# Mutating a minibinder against a Paenibacillus phosphatase family protein

The target was a histidine phosphatase family protein from an unclassified Paenibacillus.

Target sequence: MAKIGLIRHGITEWNIAGRAQGLSDIPLNGEGREQALRLAGRLSKEPWDLMISSHLCRARETAEIIAAASGIEEHLIDERICEMDCGQLEGLNEAEWLGRWGPDWRSLELGMEKAEDVSRRGKLVLEELYTRYGDKKILVVSHGALIGLTLQHLLPQVHHYLHKECFANPAHQNQ

Starting binder: MQLFFSENPDPNFIEFRLRPPTPEEERRRYRRRNLRIFARFVRANGGRAELSEDSLKSDPTGDLI

Backbone model:
């Protein structure tokens, strides 16, 4: 029976600025590294067998800090758990993209990855971990939209219990 | 596959086990825990999360999760 520890990467300067990060390779800031170190100290108190992270450096660096503290030697990169591609919104904050495209910006073709596609790739990874890694204890470092949309999909009553718009806003996922 | 969330102090860390389906009473306990922990993650990531009392109190079928 697999045990999964699902981790959102540490904070970046674009998180602080409220900017959509998507596929942009923004590194952890100092606070982000401190967040990873604190979690690492807590997680090192129990055994973990495998680390998996997104290829994006903010997730990979978070994973490296935690794996080092926990003595995890095997760290795999899985690009399927990278952040939602934010298309033309990358680098912009909410005021900027509202200024460019208005309140109906979601109806435009701005190159954003569809939420369904994000949740599909996240679900495929979790299903693979379930079938491949049996009794392993696995840490997974990923991103806000990937984690939120994947779990929301796997918890279908969430749409009735949580506000429906919570994960389709890049400012929400990047925090 | 069912998700069984564990309590933890960090809202950006979600720990869970993947298990085959279990008896309905146990599923109701984990559904409430899962939703509360997931709502905490949502709030920590700048989203809005509101759980109604009806959502937390009733699951008349086993099909809600």
């Amino acid at each position: 029976m697999a045990k999964i520890g699902l981790i959102r990467h540490g904070i970046t300067e674009w998180n602080i600025a409220g900017r959509a990060q998507g596929l942009s390779d923004i590194p952890l800031n100092g606070e982000g590294r401190e967040q990873a170190l604190r979690l690492a100290g807590r997680l090192s108190k129990e055994p973990w067998d495998l680390m998996i992270s997104s290829h994006l450096c903010r997730a990979r660096e978070t994973a490296e800090i935690i794996a080092a503290a926990s003595g995890i030697e095997e760290h795999l990169i899985d690009e399927r758990i990278c952040e939602m591609d934010c298309g033309q919104l990358e680098g912009l904050n909410e005021a900027e993209w509202l200024g460019r495209w208005g309140p109906d910006w979601r109806s435009l073709e701005l190159g954003m990855e569809k939420a369904e596609d994000v949740s599909r790739r996240g679900k495929l990874v979790l299903e693979e971990l379930y079938t491949r890694y049996g009794d392993k204890k696995i840490l997974v470092v990923s991103h806000g939209a990937l984690i939120g949309l994947t779990l929301q999909h796997l918890l279908p009553q969430v749409h009735h219990y949580l506000h429906k718009e919570c994960f389709a806003n890049p400012a929400h996922q990047n925090q | 596959m069912q998700l069984f969330f564990s309590e933890n102090p960090d809202p950006n860390f979600i720990e869970f086990r993947l298990r085959p389906p279990t008896p309905e009473e146990e599923r109701r306990r984990y559904r409430r825990r899962n939703l509360r922990i997931f709502a905490r993650f949502v709030r920590a990531n700048g989203g809005r999360a509101e759980l109604s009392e009806d959502s937390l109190k009733s699951d008349p079928t086993g099909d809600l999760i």

Every structure and binding outcome here was predicted by computation, and none was measured.

## Trial 1

L18W lowered predicted affinity relative to the starting design. On the binder's second strand, Leu18 had rested against target Ile4 and Tyr130. Tryptophan kept Tyr130 and the backbone hydrogen bond to target Ala2, but traded Ile4 for Leu126, Glu127 and Leu154. The binder also shifted, suggesting that the large ring did not fit the original arrangement.

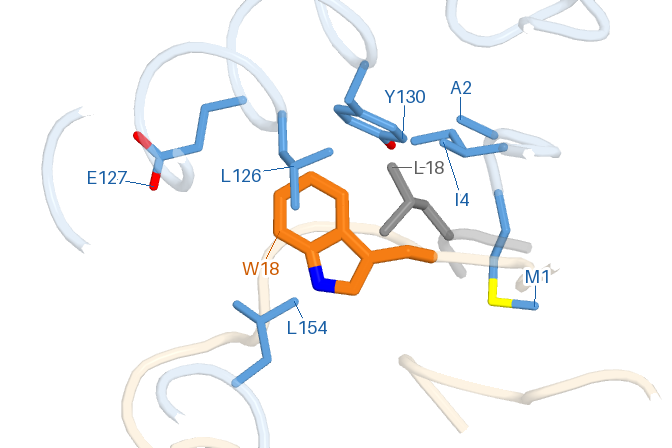
L18W near target Ala2, Ile4, Leu126 and Tyr130, with the old side chain gray, the new one orange and target residues blue. Throughout, dashed lines are the polar contacts of just the one model drawn; only those that persist from model to model count as bonds in the text.

## Trial 2

With I65T, predicted affinity rose, and this design became the incumbent. The binder's terminal isoleucine had only grazed target Gln157, and the smaller, polar threonine found no stable partner. These contacts did not explain the gain.

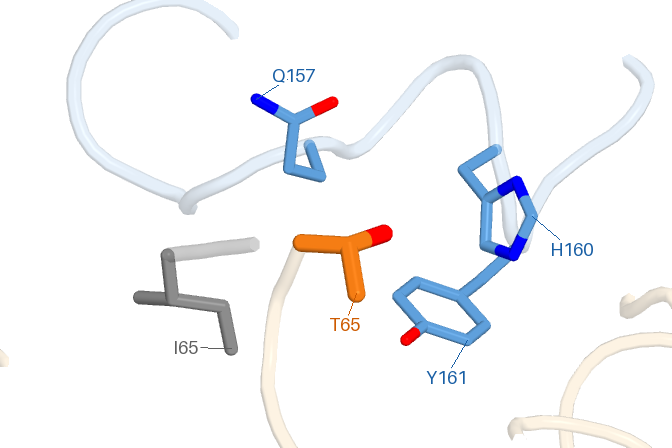
I65T near target Gln157, His160 and Tyr161, with the old binder superposed on the new pose.

## Trial 3

E15L+S58V raised predicted affinity, and both mutations were carried forward. On the binder's second strand, Leu15 still touched target Lys3 but gave up glutamate's salt bridge to it, along with the like-charge proximity to target Glu46.

On the fourth strand, Ser58 had lacked a steady contact. Val58 lay against target Val158 and formed backbone hydrogen bonds with His159 and Tyr161, consistent with valine's preference for β-strands. Binder Pro60 and Leu64 also reached target His160 and Trp97, respectively. This trial alone could not apportion credit between the mutations.

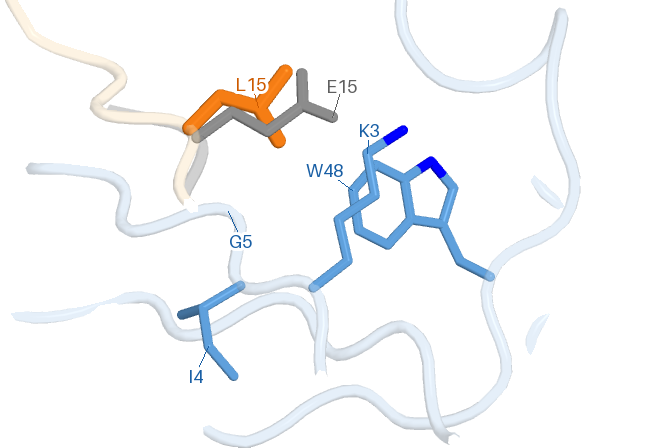
E15L beside target Lys3, Ile4, Gly5 and Trp48.

## Trial 4

Predicted affinity fell with F41M+T65L. In the binder's helix, Phe41 had covered target Gly144 and Ile147, whereas methionine retained only Ile147. The incumbent's Thr65 by now formed a hydrogen bond to target Arg8 and backbone bonds to His9 and Gln21. Leucine, lacking a hydroxyl, lost the Arg8 bond; its backbone bonded to target Asn15 and Gln21, and it lay against Gly18 and Arg19. Either mutation could have been responsible.

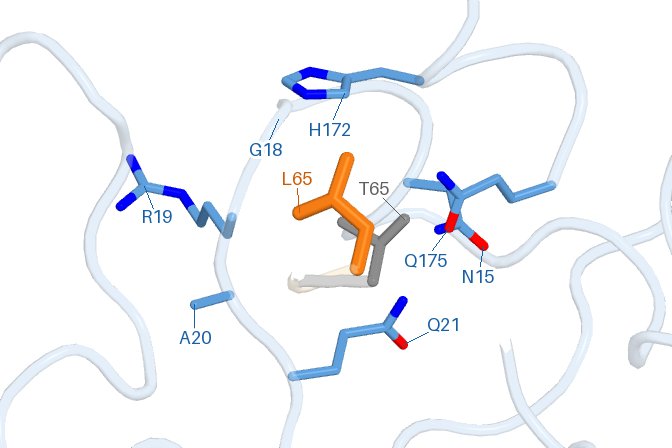
T65L among target Asn15, Gly18, Arg19 and Gln21.

## Trial 5

L3A+I14V also reduced predicted affinity. On the binder's first strand, Ala3 exchanged leucine's packing against target Leu154 for a backbone hydrogen bond. On the second, Val14 kept its backbone bond to target Leu6 and touched that residue, but lost isoleucine's contact with Leu151. Both mutations removed hydrophobic bulk, a plausible cause, though their effects were not separated.

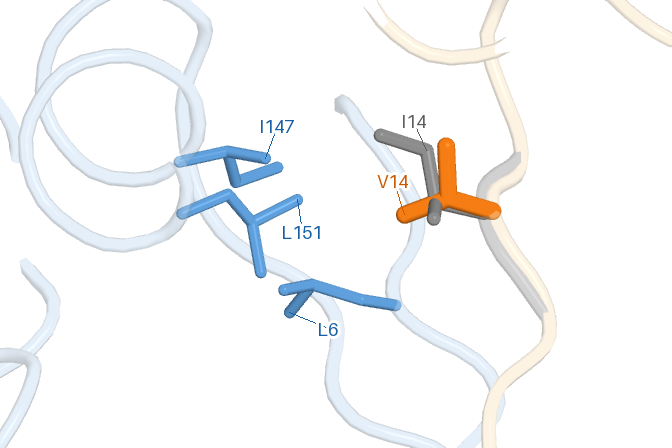
I14V near target Leu6, Ile147 and Leu151.

## Trial 6

L15M brought a fall in predicted affinity. Methionine kept leucine's contact with target Lys3 and added Trp48, but binder Met1 lost target Tyr130 and binder Leu18 lost target Ile4. The extra reach of another uncharged side chain apparently did not offset those losses.

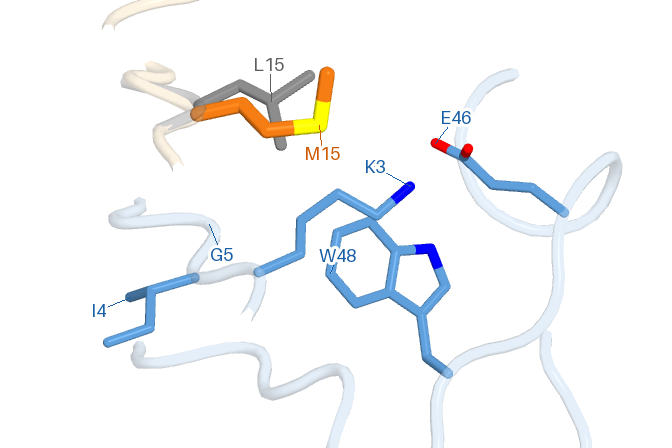
L15M near target Lys3, Glu46 and Trp48.

## Trial 7

F13L left predicted affinity about the same, so the incumbent stayed. On the binder's second strand, Phe13 had spanned target Gly5, Ile7, Leu39, Leu43 and Leu139. Leucine reached only Gly5 and Ile7. New contacts from binder Asp10 to target Leu39 and from binder Leu15 to target Trp48 may have compensated.

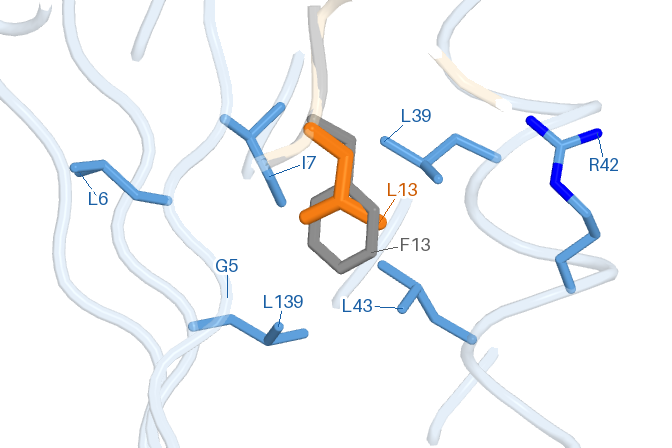
F13L among target Gly5, Ile7, Leu39, Leu43 and Leu139.

## Trial 8

Predicted affinity held roughly steady with E50Y, which was not retained. Glutamate and tyrosine at this third-strand position both lay against target Tyr161. Replacing a charge with an aromatic ring thus brought no new partner to the position.

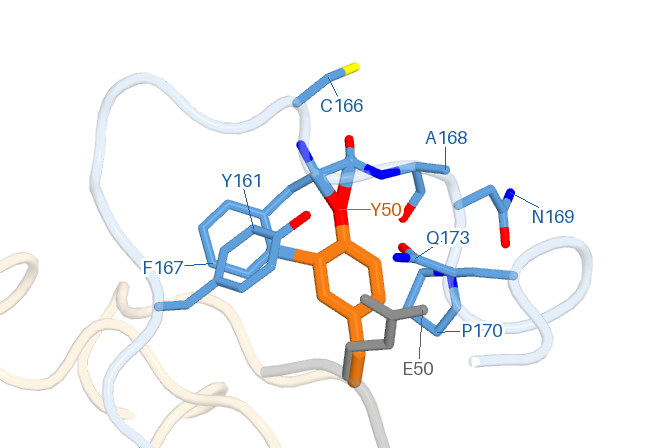
E50Y near target Tyr161, Cys166 and Phe167.

## Trial 9

With T61I, predicted affinity fell. Thr61, in the binder's final loop, had only brushed target Arg106, while isoleucine settled against Met84 and Leu149. That pairing was chemically reasonable, but binder Met1, Asn34 and Pro60 lost target Tyr130, Leu155 and His160, respectively. The local gain seemed to cost more elsewhere.

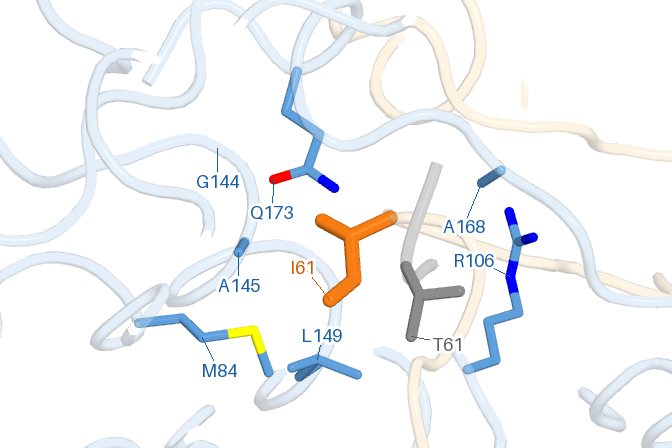
T61I near target Met84, Arg106 and Leu149.

## Trial 10

D59Y made little difference to predicted affinity and was set aside. On the binder's fourth strand, tyrosine touched target Tyr161 just as aspartate had. Meanwhile, binder Arg48 lost its packing against Tyr161, and binder Pro60 parted from target Leu149. A ring beside Tyr161 again offered no net benefit.

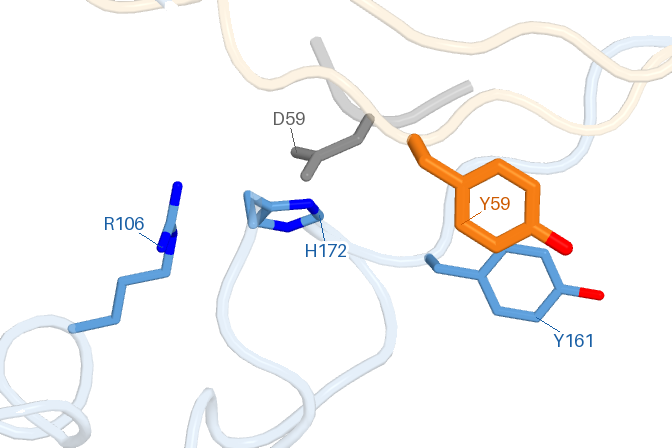
D59Y near target Arg106, Tyr161 and His172.

## Trial 11

D10T caused a large fall in predicted affinity. Asp10, in the loop before the binder's second strand, had made only glancing contact with target Leu39 and Arg42. Threonine made no steady contact, and binder Pro9 lost Arg42, although binder Asp63 gained a salt bridge with target Arg8. Aspartate may have shaped the loop or complemented Arg42's charge, but the contacts alone did not account for so large a loss.

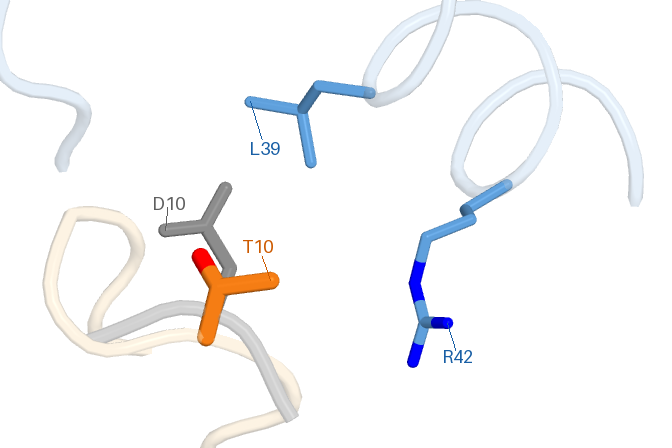
D10T beside target Leu39 and Arg42.

## Trial 12

Predicted affinity dropped sharply with R48M. From the binder's third strand, Arg48 had both hydrogen-bonded to target Tyr161 and lain against it. Methionine, without arginine's polar tip, merely skimmed Tyr161, Leu162 and His172. The binder shifted, and its Leu56 lost a backbone bond to target Gln157 and contact with Val158. Arginine therefore appeared to help secure the neighboring strand pairing.

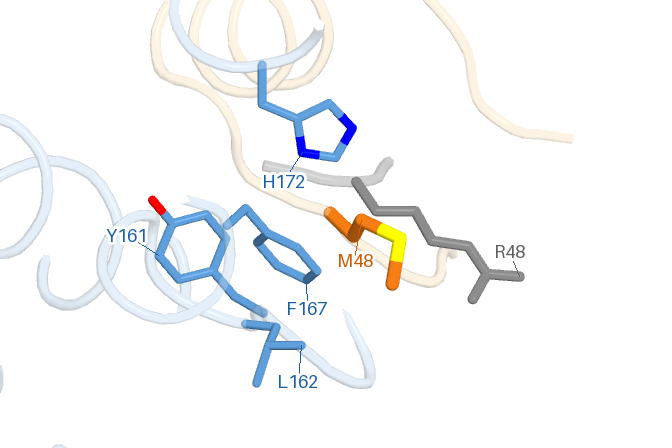
R48M near target Tyr161, Leu162 and His172.

## Trial 13

A49F lowered predicted affinity. Ala49, on the binder's third strand, had scarcely met target Tyr161, whereas phenylalanine reached Gly148. The binder moved, its Arg48 stopped packing against Tyr161, and its Leu56 again lost target Gln157 and Val158. Despite new contacts elsewhere, the ring probably demanded too much room.

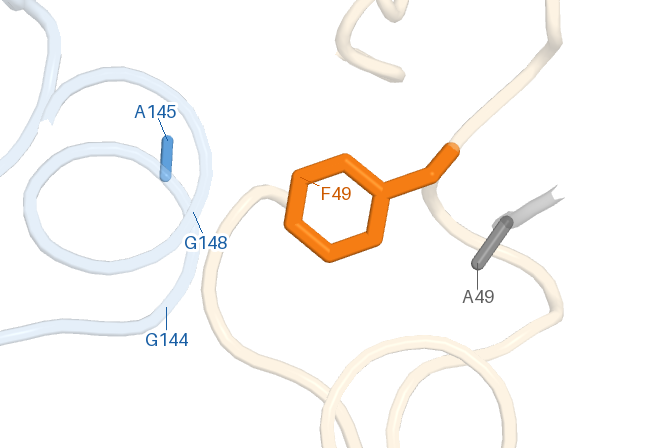
A49F near target Gly144, Ala145 and Gly148, with the old binder superposed on the new pose.

## Trial 14

F5Y produced a steep fall in predicted affinity. Phe5, on the binder's first strand, had rested on target Leu155, but tyrosine held no steady contact. Binder Leu18 also lost its backbone bond to target Ala2. The added hydroxyl was probably unwelcome on this nonpolar surface.

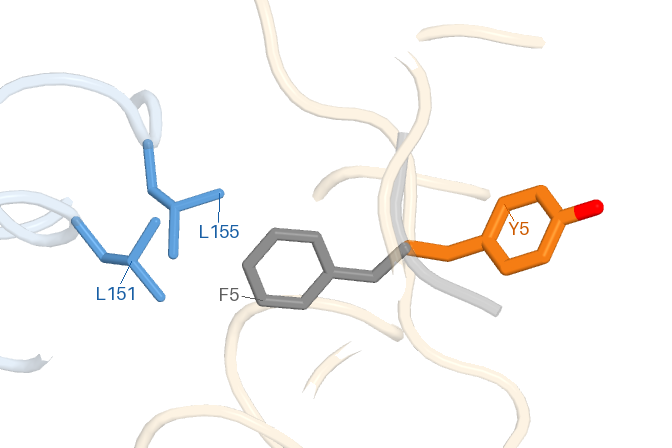
F5Y beside target Leu151 and Leu155.

## Trial 15

With F5K, predicted affinity likewise fell far below the incumbent's. Lysine lost the contact with target Leu155 and found no replacement. The binder shifted, and its Pro9, Phe16 and Arg31 lost target Arg42, Leu126 and Gln157, respectively. Together with tyrosine, this suggested that the site tolerated polar groups poorly, whether charged or neutral.

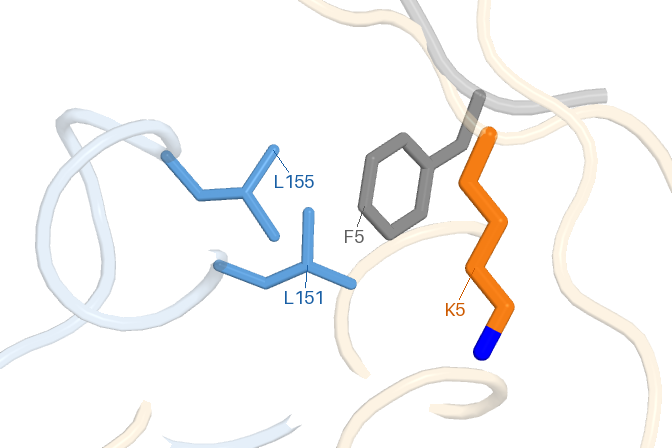
F5K beside target Leu151 and Leu155.

## Trial 16

L15E raised predicted affinity and gave a new incumbent. The restored glutamate regained its salt bridge with target Lys3, despite lying near Glu46. Binder Phe5 and Phe13 also recovered target Leu151 and Trp48, respectively. Charge pairing plausibly explained why glutamate surpassed both leucine and methionine. The reversal also isolated S58V as the helpful mutation in trial 3.

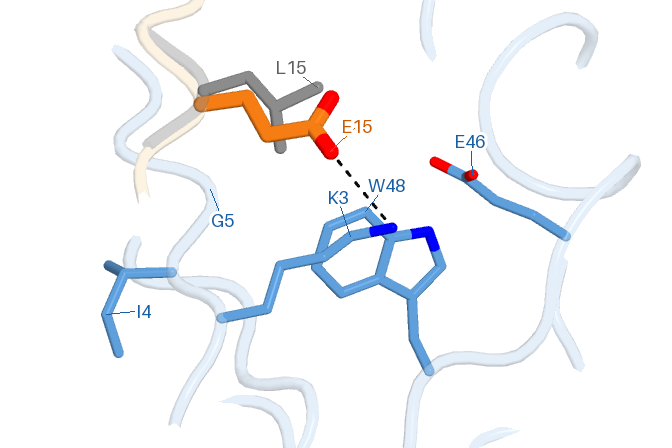
L15E near target Lys3, Glu46 and Trp48.

## The resulting design

The best design overall came from trial 16 and differed from the start by S58V+I65T. Its predicted affinity was far higher, and its interface was modelled with confidence.

Final binder: MQLFFSENPDPNFIEFRLRPPTPEEERRRYRRRNLRIFARFVRANGGRAELSEDSLKVDPTGDLT

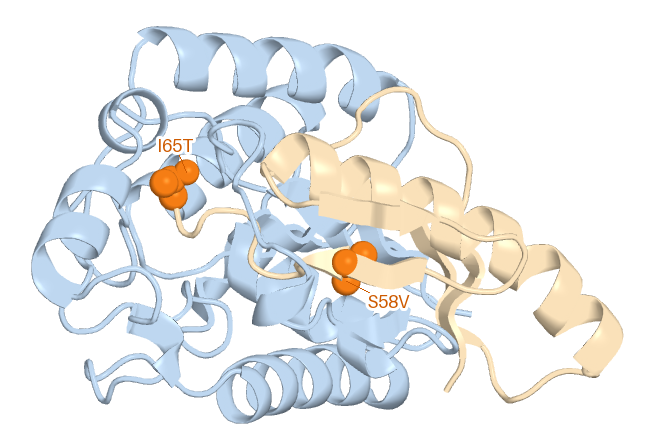
The final complex, with the target pale blue, the binder pale orange and the side chains at mutated positions 58 and 65 as orange spheres.

## What the predictions favored

The predictions favored a binder that paired backbone to backbone with separate stretches of the target. Binder Asn12, Ile14, Phe16 and Leu18 ran along target Ala2 to Arg8, while binder Leu56 and Val58 paired with target Gln157 to Tyr161. A strand-forming hydrophobic residue at position 58 was preferred to serine.

Target Leu151, Leu154 and Leu155 called for nonpolar partners. These came from binder Phe5, Leu3 and Phe38, though the last was never varied. Position 13 accepted either phenylalanine or leucine. The favored polar residues on the binder were Glu15 opposite target Lys3, Arg48 against target Tyr161, Asp10 near target Arg42, and Thr65, whose backbone finally bonded to target Asn15 and Gln21.

The changes to avoid were polar groups at binder position 5, large rings at 18 or 49, isoleucine at 61, and loss of Asp10, Glu15 or Arg48. Tyrosine at 50 or 59 added nothing. New hydrophobic contacts tended not to raise predicted affinity when they displaced existing ones.